Engineering an antibody Fv against a Paenibacillus lipoprotein

The target was the small peptidoglycan-associated lipoprotein of Paenibacillus, or possibly one domain of it, and the binder was an antibody Fv.

Target sequence: MKKTKFLLILLFFLLTAGCTGSSKDEKIESLYSKSDDTYMIHLFYEYKTQLDEELLSYMNSSDELLKIINGIQVYDVDRKDNQSKIKSLDIDNFPTILVTNNKDIKLTTHDIEEVKLFFDNIVN

Starting design: VH: QVQLQESGPGLVKPSQTLSLTCSFSGFSLSDEGSVVGWIRQPSGKGLEWLAHIRYLDRKAYNPSLKSRLTISKDTSKNQVSLKITSVTAADTAVYFCAHEDYYEPDRNYWGQGTLVTVSS VL: DIQMTQSTSSLSASVGDRVTITCRASQSISKYLNWYQQKPGKAVKLLIYYASNLQSGVPSRFSGSGSGTDYTLTISSLQQEDFATYFCQQDLTPPTTFGQGTKLEIK

In silico complex, binder last:
Amino acid sequence: MKKTKFLLILLFFLLTAGCTGSSKDEKIESLYSKSDDTYMIHLFYEYKTQLDEELLSYMNSSDELLKIINGIQVYDVDRKDNQSKIKSLDIDNFPTILVTNNKDIKLTTHDIEEVKLFFDNIVN
Amino acid sequence: QVQLQESGPGLVKPSQTLSLTCSFSGFSLSDEGSVVGWIRQPSGKGLEWLAHIRYLDRKAYNPSLKSRLTISKDTSKNQVSLKITSVTAADTAVYFCAHEDYYEPDRNYWGQGTLVTVSS
Amino acid sequence: DIQMTQSTSSLSASVGDRVTITCRASQSISKYLNWYQQKPGKAVKLLIYYASNLQSGVPSRFSGSGSGTDYTLTISSLQQEDFATYFCQQDLTPPTTFGQGTKLEIK
Repeated sequence: MKKTKFLLILLFFLLTAGCTGSSKDEKIESLYSKSDDTYMIHLFYEYKTQLDEELLSYMNSSDELLKIINGIQVYDVDRKDNQSKIKSLDIDNFPTILVTNNKDIKLTTHDIEEVKLFFDNIVN
Repeated sequence: QVQLQESGPGLVKPSQTLSLTCSFSGFSLSDEGSVVGWIRQPSGKGLEWLAHIRYLDRKAYNPSLKSRLTISKDTSKNQVSLKITSVTAADTAVYFCAHEDYYEPDRNYWGQGTLVTVSS
Repeated sequence: DIQMTQSTSSLSASVGDRVTITCRASQSISKYLNWYQQKPGKAVKLLIYYASNLQSGVPSRFSGSGSGTDYTLTISSLQQEDFATYFCQQDLTPPTTFGQGTKLEIK
């Protein structure tokens, strides 16, 4: 019994990069953008939200923002697939917006105006 | 196809706990996106949202009533329950349960409502 | 909390009239706005979801429009069965609040 479960767990780990039960650090690193000069926006929400549309409208408001923001990822907290990320990030108040680059989380906020200020200071 | 039916005590004495049950068919709270909520309407007045419960047991409550409300579900019985503690005459209303689907917003269905009277 | 205001509590009209009912949110609700019809002794009926989408089985004389904070329900040619109370609801964020209702009465 224990031997069979160990083999199945090992097989799944080898077949799936980043497998289920990834460490806290691996969950956080999955949020990073792909290059030094780019950012990702991550919106976690408990119910319907207007913030995704507001963020998209903001991002589309200038070519300079479009060059540095890779995208907006949106996470309904009532989805099974999102539970491990929410737990690893210790997010318990919603909405929550993270801004990441390729190395770390640059901003954590509940207020879209702080996101706009962050990027306005970059693209000025 | 979607049906919801409220059941409750009809009459409750002040200071007691009001217990309501929503029995439903045509959807399941095992479906991602499914929501069941409670709304009430005092006689001749507007609609007041009370609470909802979602697929992963995430709950939200009307802040003005939060300390008195408890919502729960029994997915295997297709039931959602609401408890309201320490009732007063202000809790006299028709109580509705409603289903919505977060990902399919045209799926929005209400029960016919059940009258609860709190006698003072 | 997001407050929903229907400034008109009662509206008198005749069969055949064009009727417009307004709803204002205290902040932008990004079209997360539903319209409901309520008649005495009947279940509450969804008419319009997401500000402008007509629910299946609702007559095409009903339409919704608006964005941001200002929304409208229009009945293009009022019928006898349309005399009822109409509520708007924001369903963007809990508590999902309702307007006070507009009762549409025969003139």

The site combined two main stretches of the target. One ran from the loop residues E46, Y47, K48 and T49 into a helix bearing Q50 and E53. The other ran from the strand residue D76 through the loop residues V77, D78 and R79 to a helix bearing K80, D81 and Q83. In the starting design, VH reached both stretches, while VL met the first.

Binder residues are marked VH or VL, and unmarked residues belong to the target. Numbering is sequential along each chain and follows no antibody scheme. All structures and binding effects described here are model predictions, and experiments might show something different.

1. The first mutation, VL L92->V, shortened a CDR-L3 leucine that rested against T49. The modelled interface was essentially unchanged, and the starting design remained the current lead. The valine only grazed Y47 and K48, and VH E100 lost its hydrogen bond to Y47. The leucine's contact with T49 therefore seemed to contribute little.

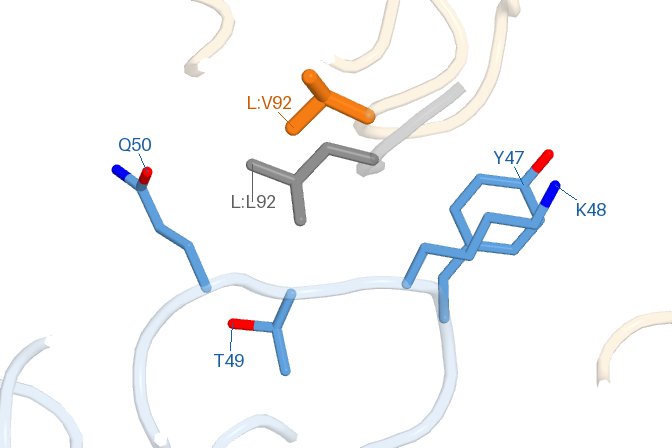
VL L92->V is shown with Y47, K48, T49 and Q50, with the old side chain in gray, the new one in orange and target residues in blue. Throughout, dashed lines are the polar contacts of just the one model drawn; the text counts only contacts that most of the models share.

2. Further along CDR-L3, VL P94->W put a large indole in place of a proline that lay against Y47. The modelled interface deteriorated, and the proline stayed. The variant could not be placed reliably on the target, so its contacts were unknown. Proline both restricts a loop's backbone and offers a compact surface to aromatic rings, and either property may have been missed.

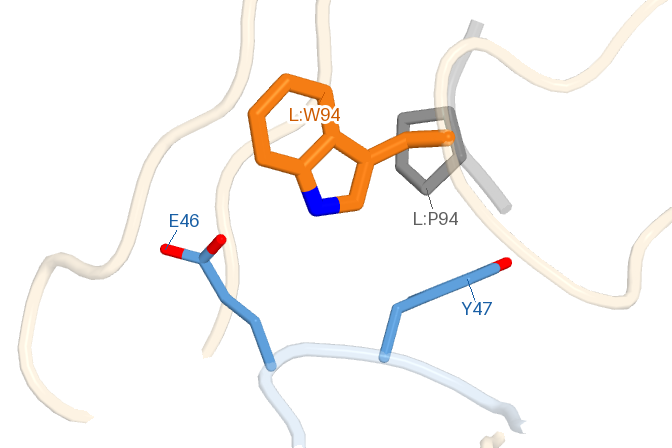
VL P94->W is laid onto the earlier design's pose, beside E46 and Y47.

3. VH R58->K exchanged one positive residue for another in CDR-H2, where the arginine formed a salt bridge with E46 and also touched V77 and D78. The modelled interface neither improved nor deteriorated, and the mutation was set aside. In a different binding pose, the lysine kept the salt bridge and lay against E46 and F94. Retaining the charge may have been enough, although no neutral residue was tested here.

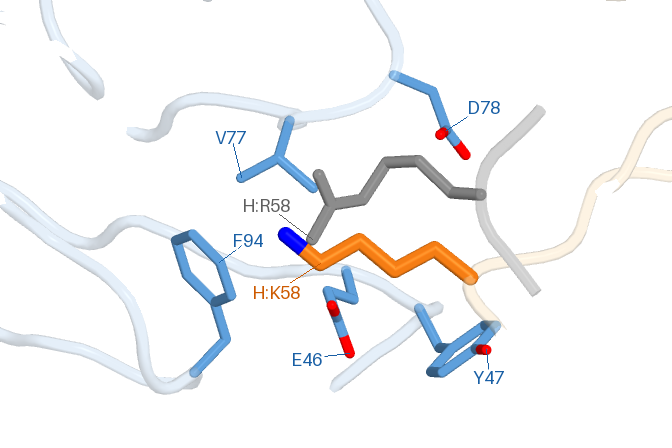
VH R58->K is shown with E46, Y47, V77, D78 and F94.

4. VL P94->F returned to the proline beside Y47, this time with a single aromatic ring. Relative to the current lead, the modelled interface deteriorated, and the mutation was dropped. Again no dependable pose emerged. Although aromatic rings often pack well with tyrosine, the two results suggested that this position lacked room for one, or that the loop relied on proline for its shape.

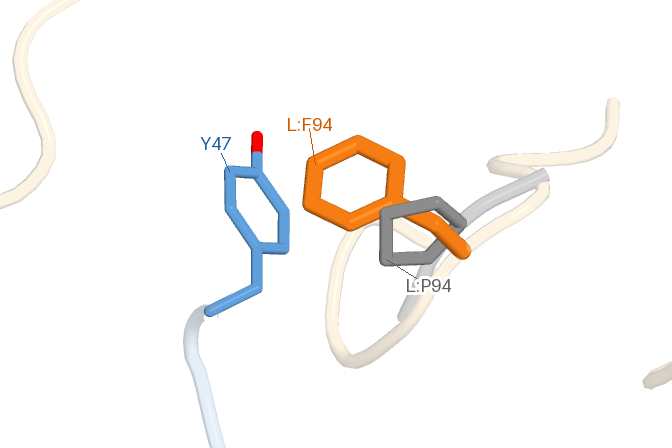
VL P94->F is overlaid on the earlier design's pose, next to Y47.

5. VH R54->H replaced a CDR-H2 arginine that formed salt bridges with D76 and D78, lay against Y47 and D78, and hydrogen-bonded to the backbone of E46. The modelled interface held about level, and the arginine was retained. The histidine made no persistent contact with the target, and the Fv adopted a different pose. The contacts did not explain why losing so many interactions cost so little.

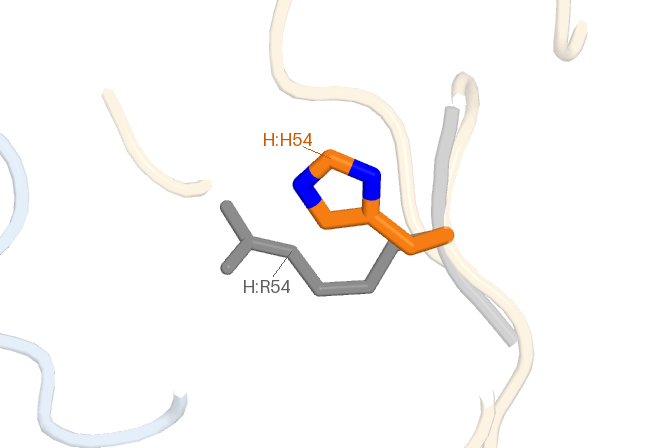
VH R54->H is shown with the old binder laid onto the new pose and no target residue near enough to draw.

6. VL L92->I moved the branch point of the side chain that touched T49 while preserving its size. This made no appreciable difference to the modelled interface, so the current lead stood. The isoleucine lay against Q50, and VH R58 gained a hydrogen bond to the backbone of V77. As with valine, the exact shape of this hydrophobic residue appeared unimportant.

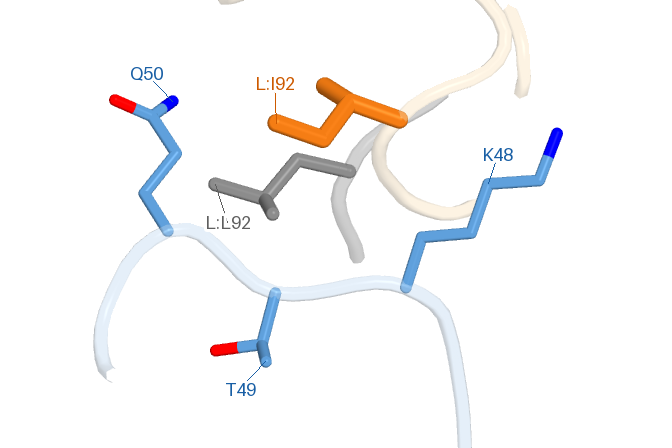
VL L92->I is shown with K48, T49 and Q50.

7. VL T96->L replaced a small polar CDR-L3 residue that only brushed Y47. The modelled interface improved, and the variant became the current lead. The leucine now packed against Y47, probably because its longer, nonpolar side chain could reach a ring that threonine had scarcely covered. Contacts around K48 also shifted: VL D91 gained a backbone hydrogen bond to it but stopped packing against it, and VH E100 lost its salt bridge. Better burial of Y47 was the simplest explanation for the net gain.

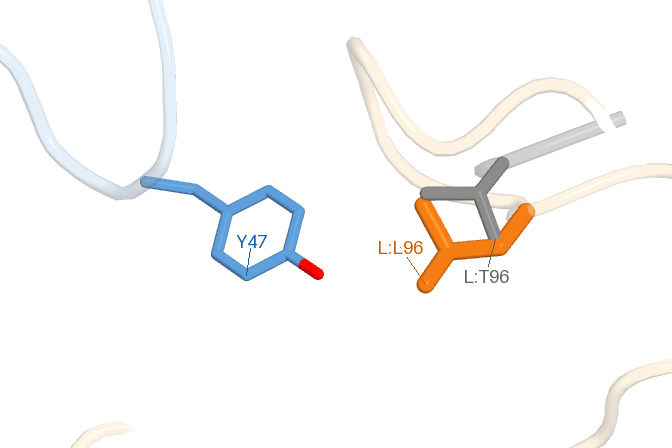
VL T96->L is shown beside Y47.

8. In CDR-L1, VL S30->G removed a side chain from a position that touched Q50 and hydrogen-bonded to it. With glycine the modelled interface improved, and the mutation was carried forward alongside VL L96. The glycine bonded to Q50 through its backbone, while VH Y103 gained a hydrogen bond to R79. Glycine takes little space and permits unusual backbone angles, which may have let the loop meet Q50 more comfortably.

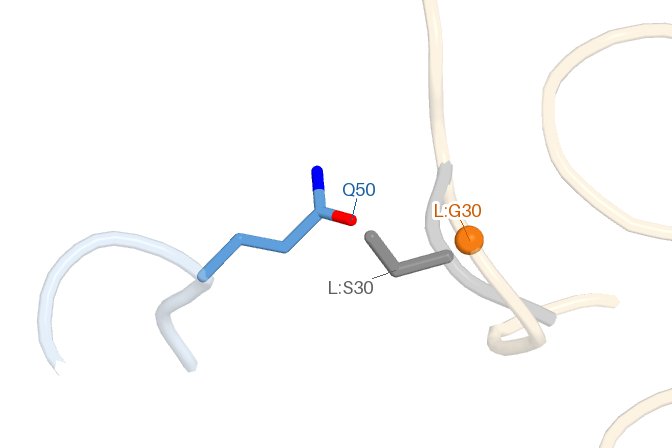
VL S30->G is shown with Q50, with the old binder laid onto the new pose.

9. VH E100->S shortened and neutralized a CDR-H3 glutamate that lay against Y47 and hydrogen-bonded to it. The modelled interface fared about as before, and the glutamate stayed. The serine had no lasting target contact, and VH Y103 lost its bond to R79, but VL D91 formed a hydrogen bond to Y47. This substitute partner for the tyrosine may have offset the losses.

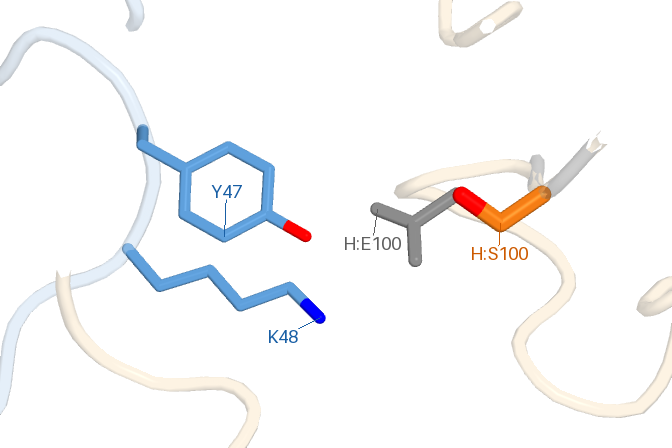
VH E100->S is shown with Y47 and K48.

10. VL Y32->F removed the hydroxyl from a CDR-L1 tyrosine that rested on K48. The step left the modelled interface about even with the current lead and was not adopted. The phenylalanine still met K48 and also touched Q50. In this background the ring probably did most of the work, since an aromatic face can pack along the hydrocarbon part of a lysine.

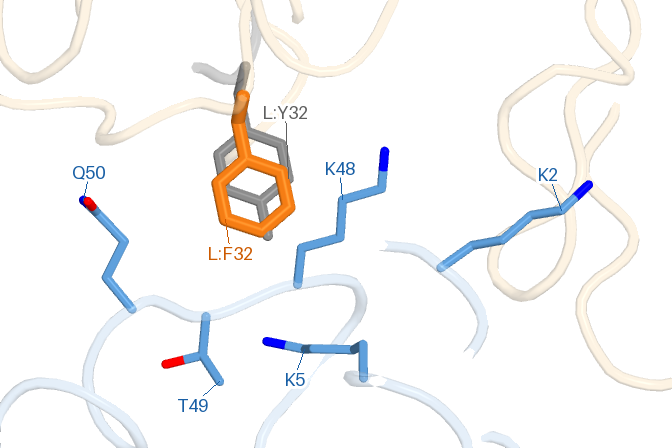
VL Y32->F is shown with K2, K5, K48, T49 and Q50.

11. VL S28->K introduced a long, positive side chain at a CDR-L1 position whose backbone hydrogen-bonded to Q50. No clear change in the modelled interface followed, and serine was kept. The lysine made the same backbone bond and added no contact. Because the interaction used the main chain, the identity of the side chain apparently mattered little.

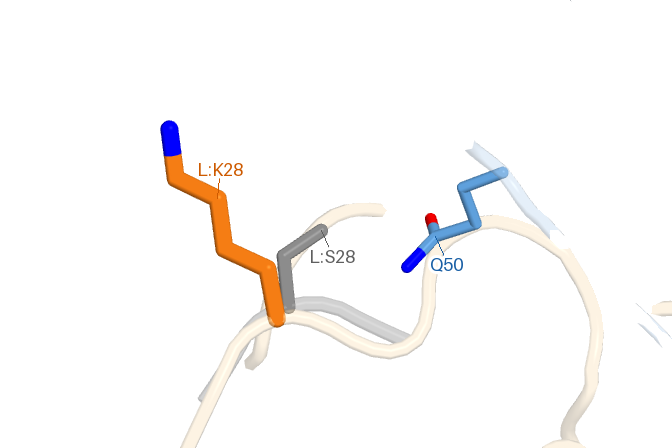
VL S28->K is shown beside Q50.

12. VH R54->Y placed a neutral aromatic residue where arginine paired with D76 and D78 and touched Y47. Here the modelled interface deteriorated, leaving the current lead in place. The pose changed, and the tyrosine made only a hydrogen bond to D78. Arginine suits a pair of acidic residues, but lost salt bridges could not be the whole explanation, because histidine had given them up without penalty in the starting design. The greater bulk of tyrosine, or the altered VL background, may have contributed.

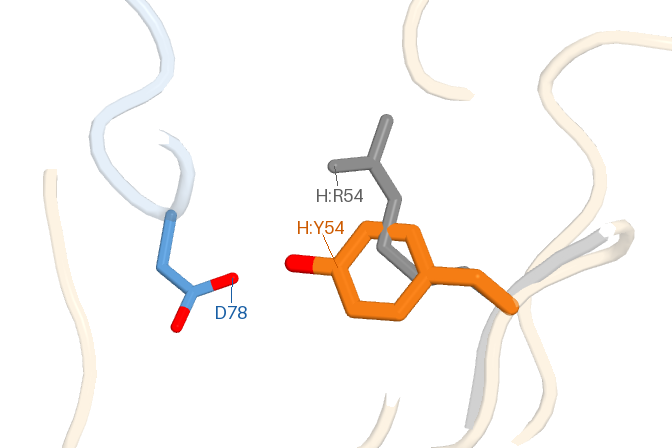
VH R54->Y is shown with D78, with the old binder superimposed on the new pose.

13. VL P94->W was tried again, now in the presence of VL L96 and VL G30, with the proline still resting against Y47. The modelled interface deteriorated sharply, and the variant was discarded. Once more there was no trustworthy pose from which to read contacts. The added leucine contact with Y47 evidently had not made the proline replaceable by a large ring.

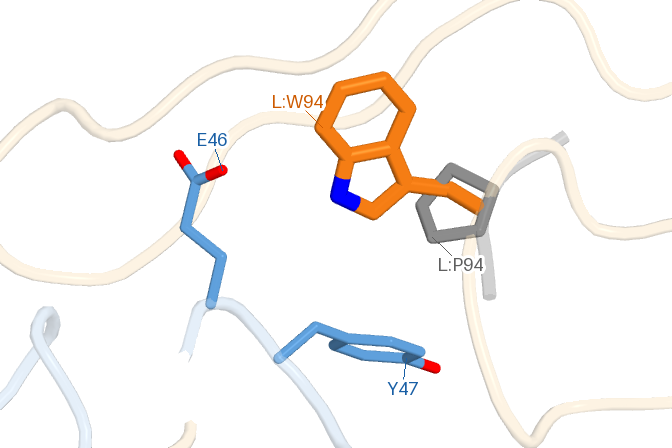
VL P94->W is placed on the earlier design's pose, with E46 and Y47 drawn.

14. VH Y103->G removed a CDR-H3 side chain that touched K3 and hydrogen-bonded to R79. Overall, the modelled interface held steady, and the tyrosine was retained. The glycine made no stable contact, and interactions elsewhere were redistributed. VH R54 traded its salt bridge with D76 for one with E46, VH R58 gained one with D78, and VH Y102 came against Y47, while VH Y55 and VH L56 lost their backbone bonds to D78. These gains and losses may have roughly cancelled.

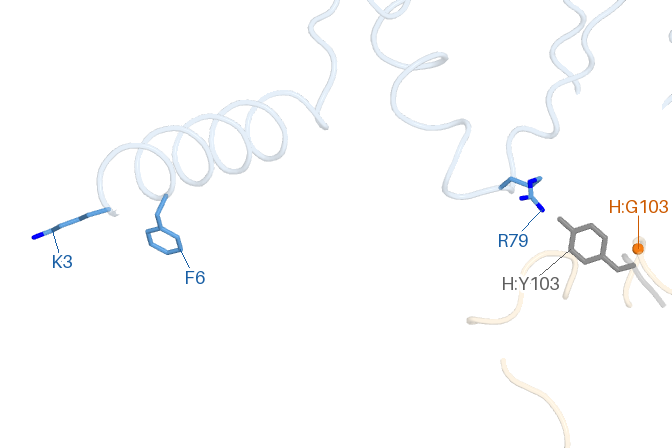
VH Y103->G is shown with K3, F6 and R79.

15. VH Y102->Q put a flexible amide in place of the neighboring CDR-H3 tyrosine, which hydrogen-bonded to Y45 and lay against Y45 and K48. The modelled interface improved, and this mutation joined the two VL changes in the current lead. The glutamine packed against Y47 and hydrogen-bonded to its backbone. VL Y32 also gained a bond to the backbone of T49, although VH Y103 lost its bond to R79. A slimmer side chain able to donate and accept hydrogen bonds probably suited the exposed main chain of this target loop.

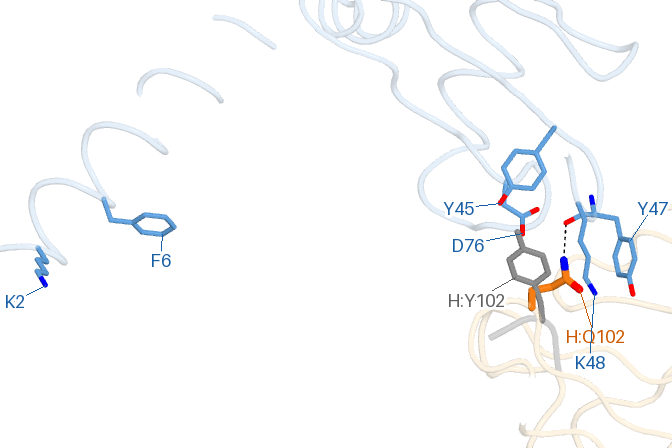
VH Y102->Q is shown with K2, F6, Y45, Y47, K48 and D76.

16. VL D91->Y replaced a CDR-L3 aspartate that held K48 through a salt bridge and a backbone hydrogen bond. A large deterioration of the modelled interface followed, and the aspartate stayed. No reliable binding pose was found. The mutation both removed a countercharge for K48 and added bulk beside it, and either could have been responsible.

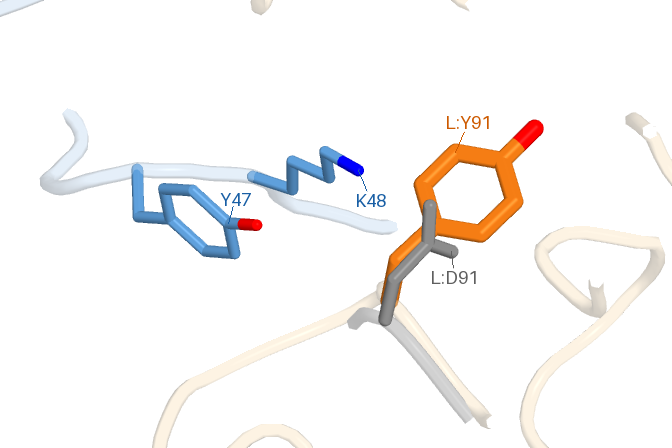
VL D91->Y is laid onto the earlier design's pose, beside Y47 and K48.

17. VL L92->F enlarged the leucine, which by now touched K48, T49 and Q50. The modelled interface was much the same, and the mutation was not kept. The phenylalanine contacted the same residues. Together with the valine and isoleucine variants, this suggested an accommodating position where extra hydrophobic bulk brought no benefit.

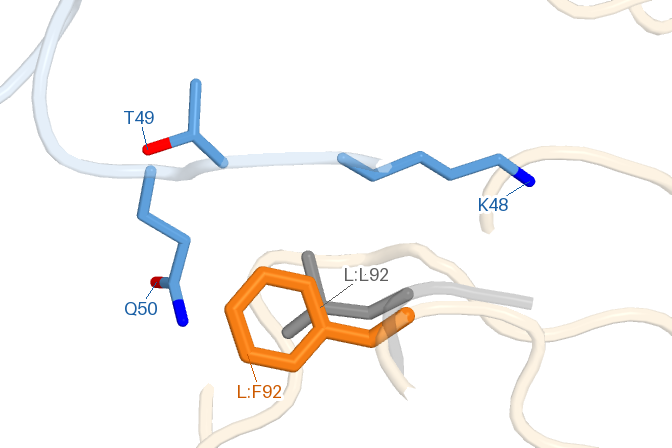
VL L92->F is shown with K48, T49 and Q50.

The best design overall was the one formed in step 15, carrying VL T96->L + VL S30->G + VH Y102->Q. Its modelled interface was greatly improved over that of the starting design, although confidence in the predicted interface was only moderate.

Final design: VH: QVQLQESGPGLVKPSQTLSLTCSFSGFSLSDEGSVVGWIRQPSGKGLEWLAHIRYLDRKAYNPSLKSRLTISKDTSKNQVSLKITSVTAADTAVYFCAHEDQYEPDRNYWGQGTLVTVSS VL: DIQMTQSTSSLSASVGDRVTITCRASQSIGKYLNWYQQKPGKAVKLLIYYASNLQSGVPSRFSGSGSGTDYTLTISSLQQEDFATYFCQQDLTPPLTFGQGTKLEIK

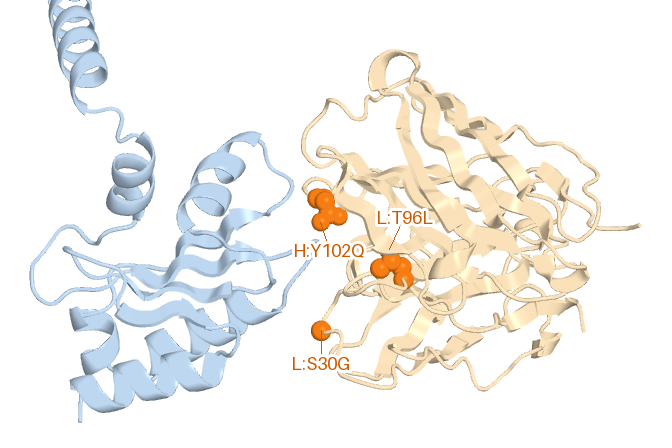
The final complex is shown with the target in pale blue, the binder in pale orange and the side chains that differ from the start as orange spheres.

Taken together, the predictions favored a binder that surrounded Y47 and engaged the loop around it. VL P94, VL L96 and VH H52 packed against this tyrosine, with leucine preferred to threonine at VL position 96, and VH Q102 added packing and a bond to its backbone. The adjacent K48 was best served by a small acidic residue at VL position 91, with the ring of VL Y32 alongside. Near Q50, glycine was preferred to serine at VL position 30.

On the other side of the site, the favored design matched charges: VH R54 paired with D76 and D78, VH R58 with E46, and VH E32 with R79. The backbones of VH Y55 and VH L56 also bonded to D78. The evidence for these contacts was weaker, since VH E32, VH Y55 and VH L56 were never varied, and histidine at VH position 54 and lysine at VH position 58 were tolerated in altered poses.

The predictions disfavored large aromatic residues in place of VL P94, and tyrosine in place of VL D91 or VH R54. They were largely indifferent to the mutations tried at VL positions 28, 32 and 92 and VH positions 100 and 103. What they favored most was close nonpolar packing on Y47, an acidic partner for K48, and small or flexible residues able to hydrogen-bond along the stretch from Y47 to Q50.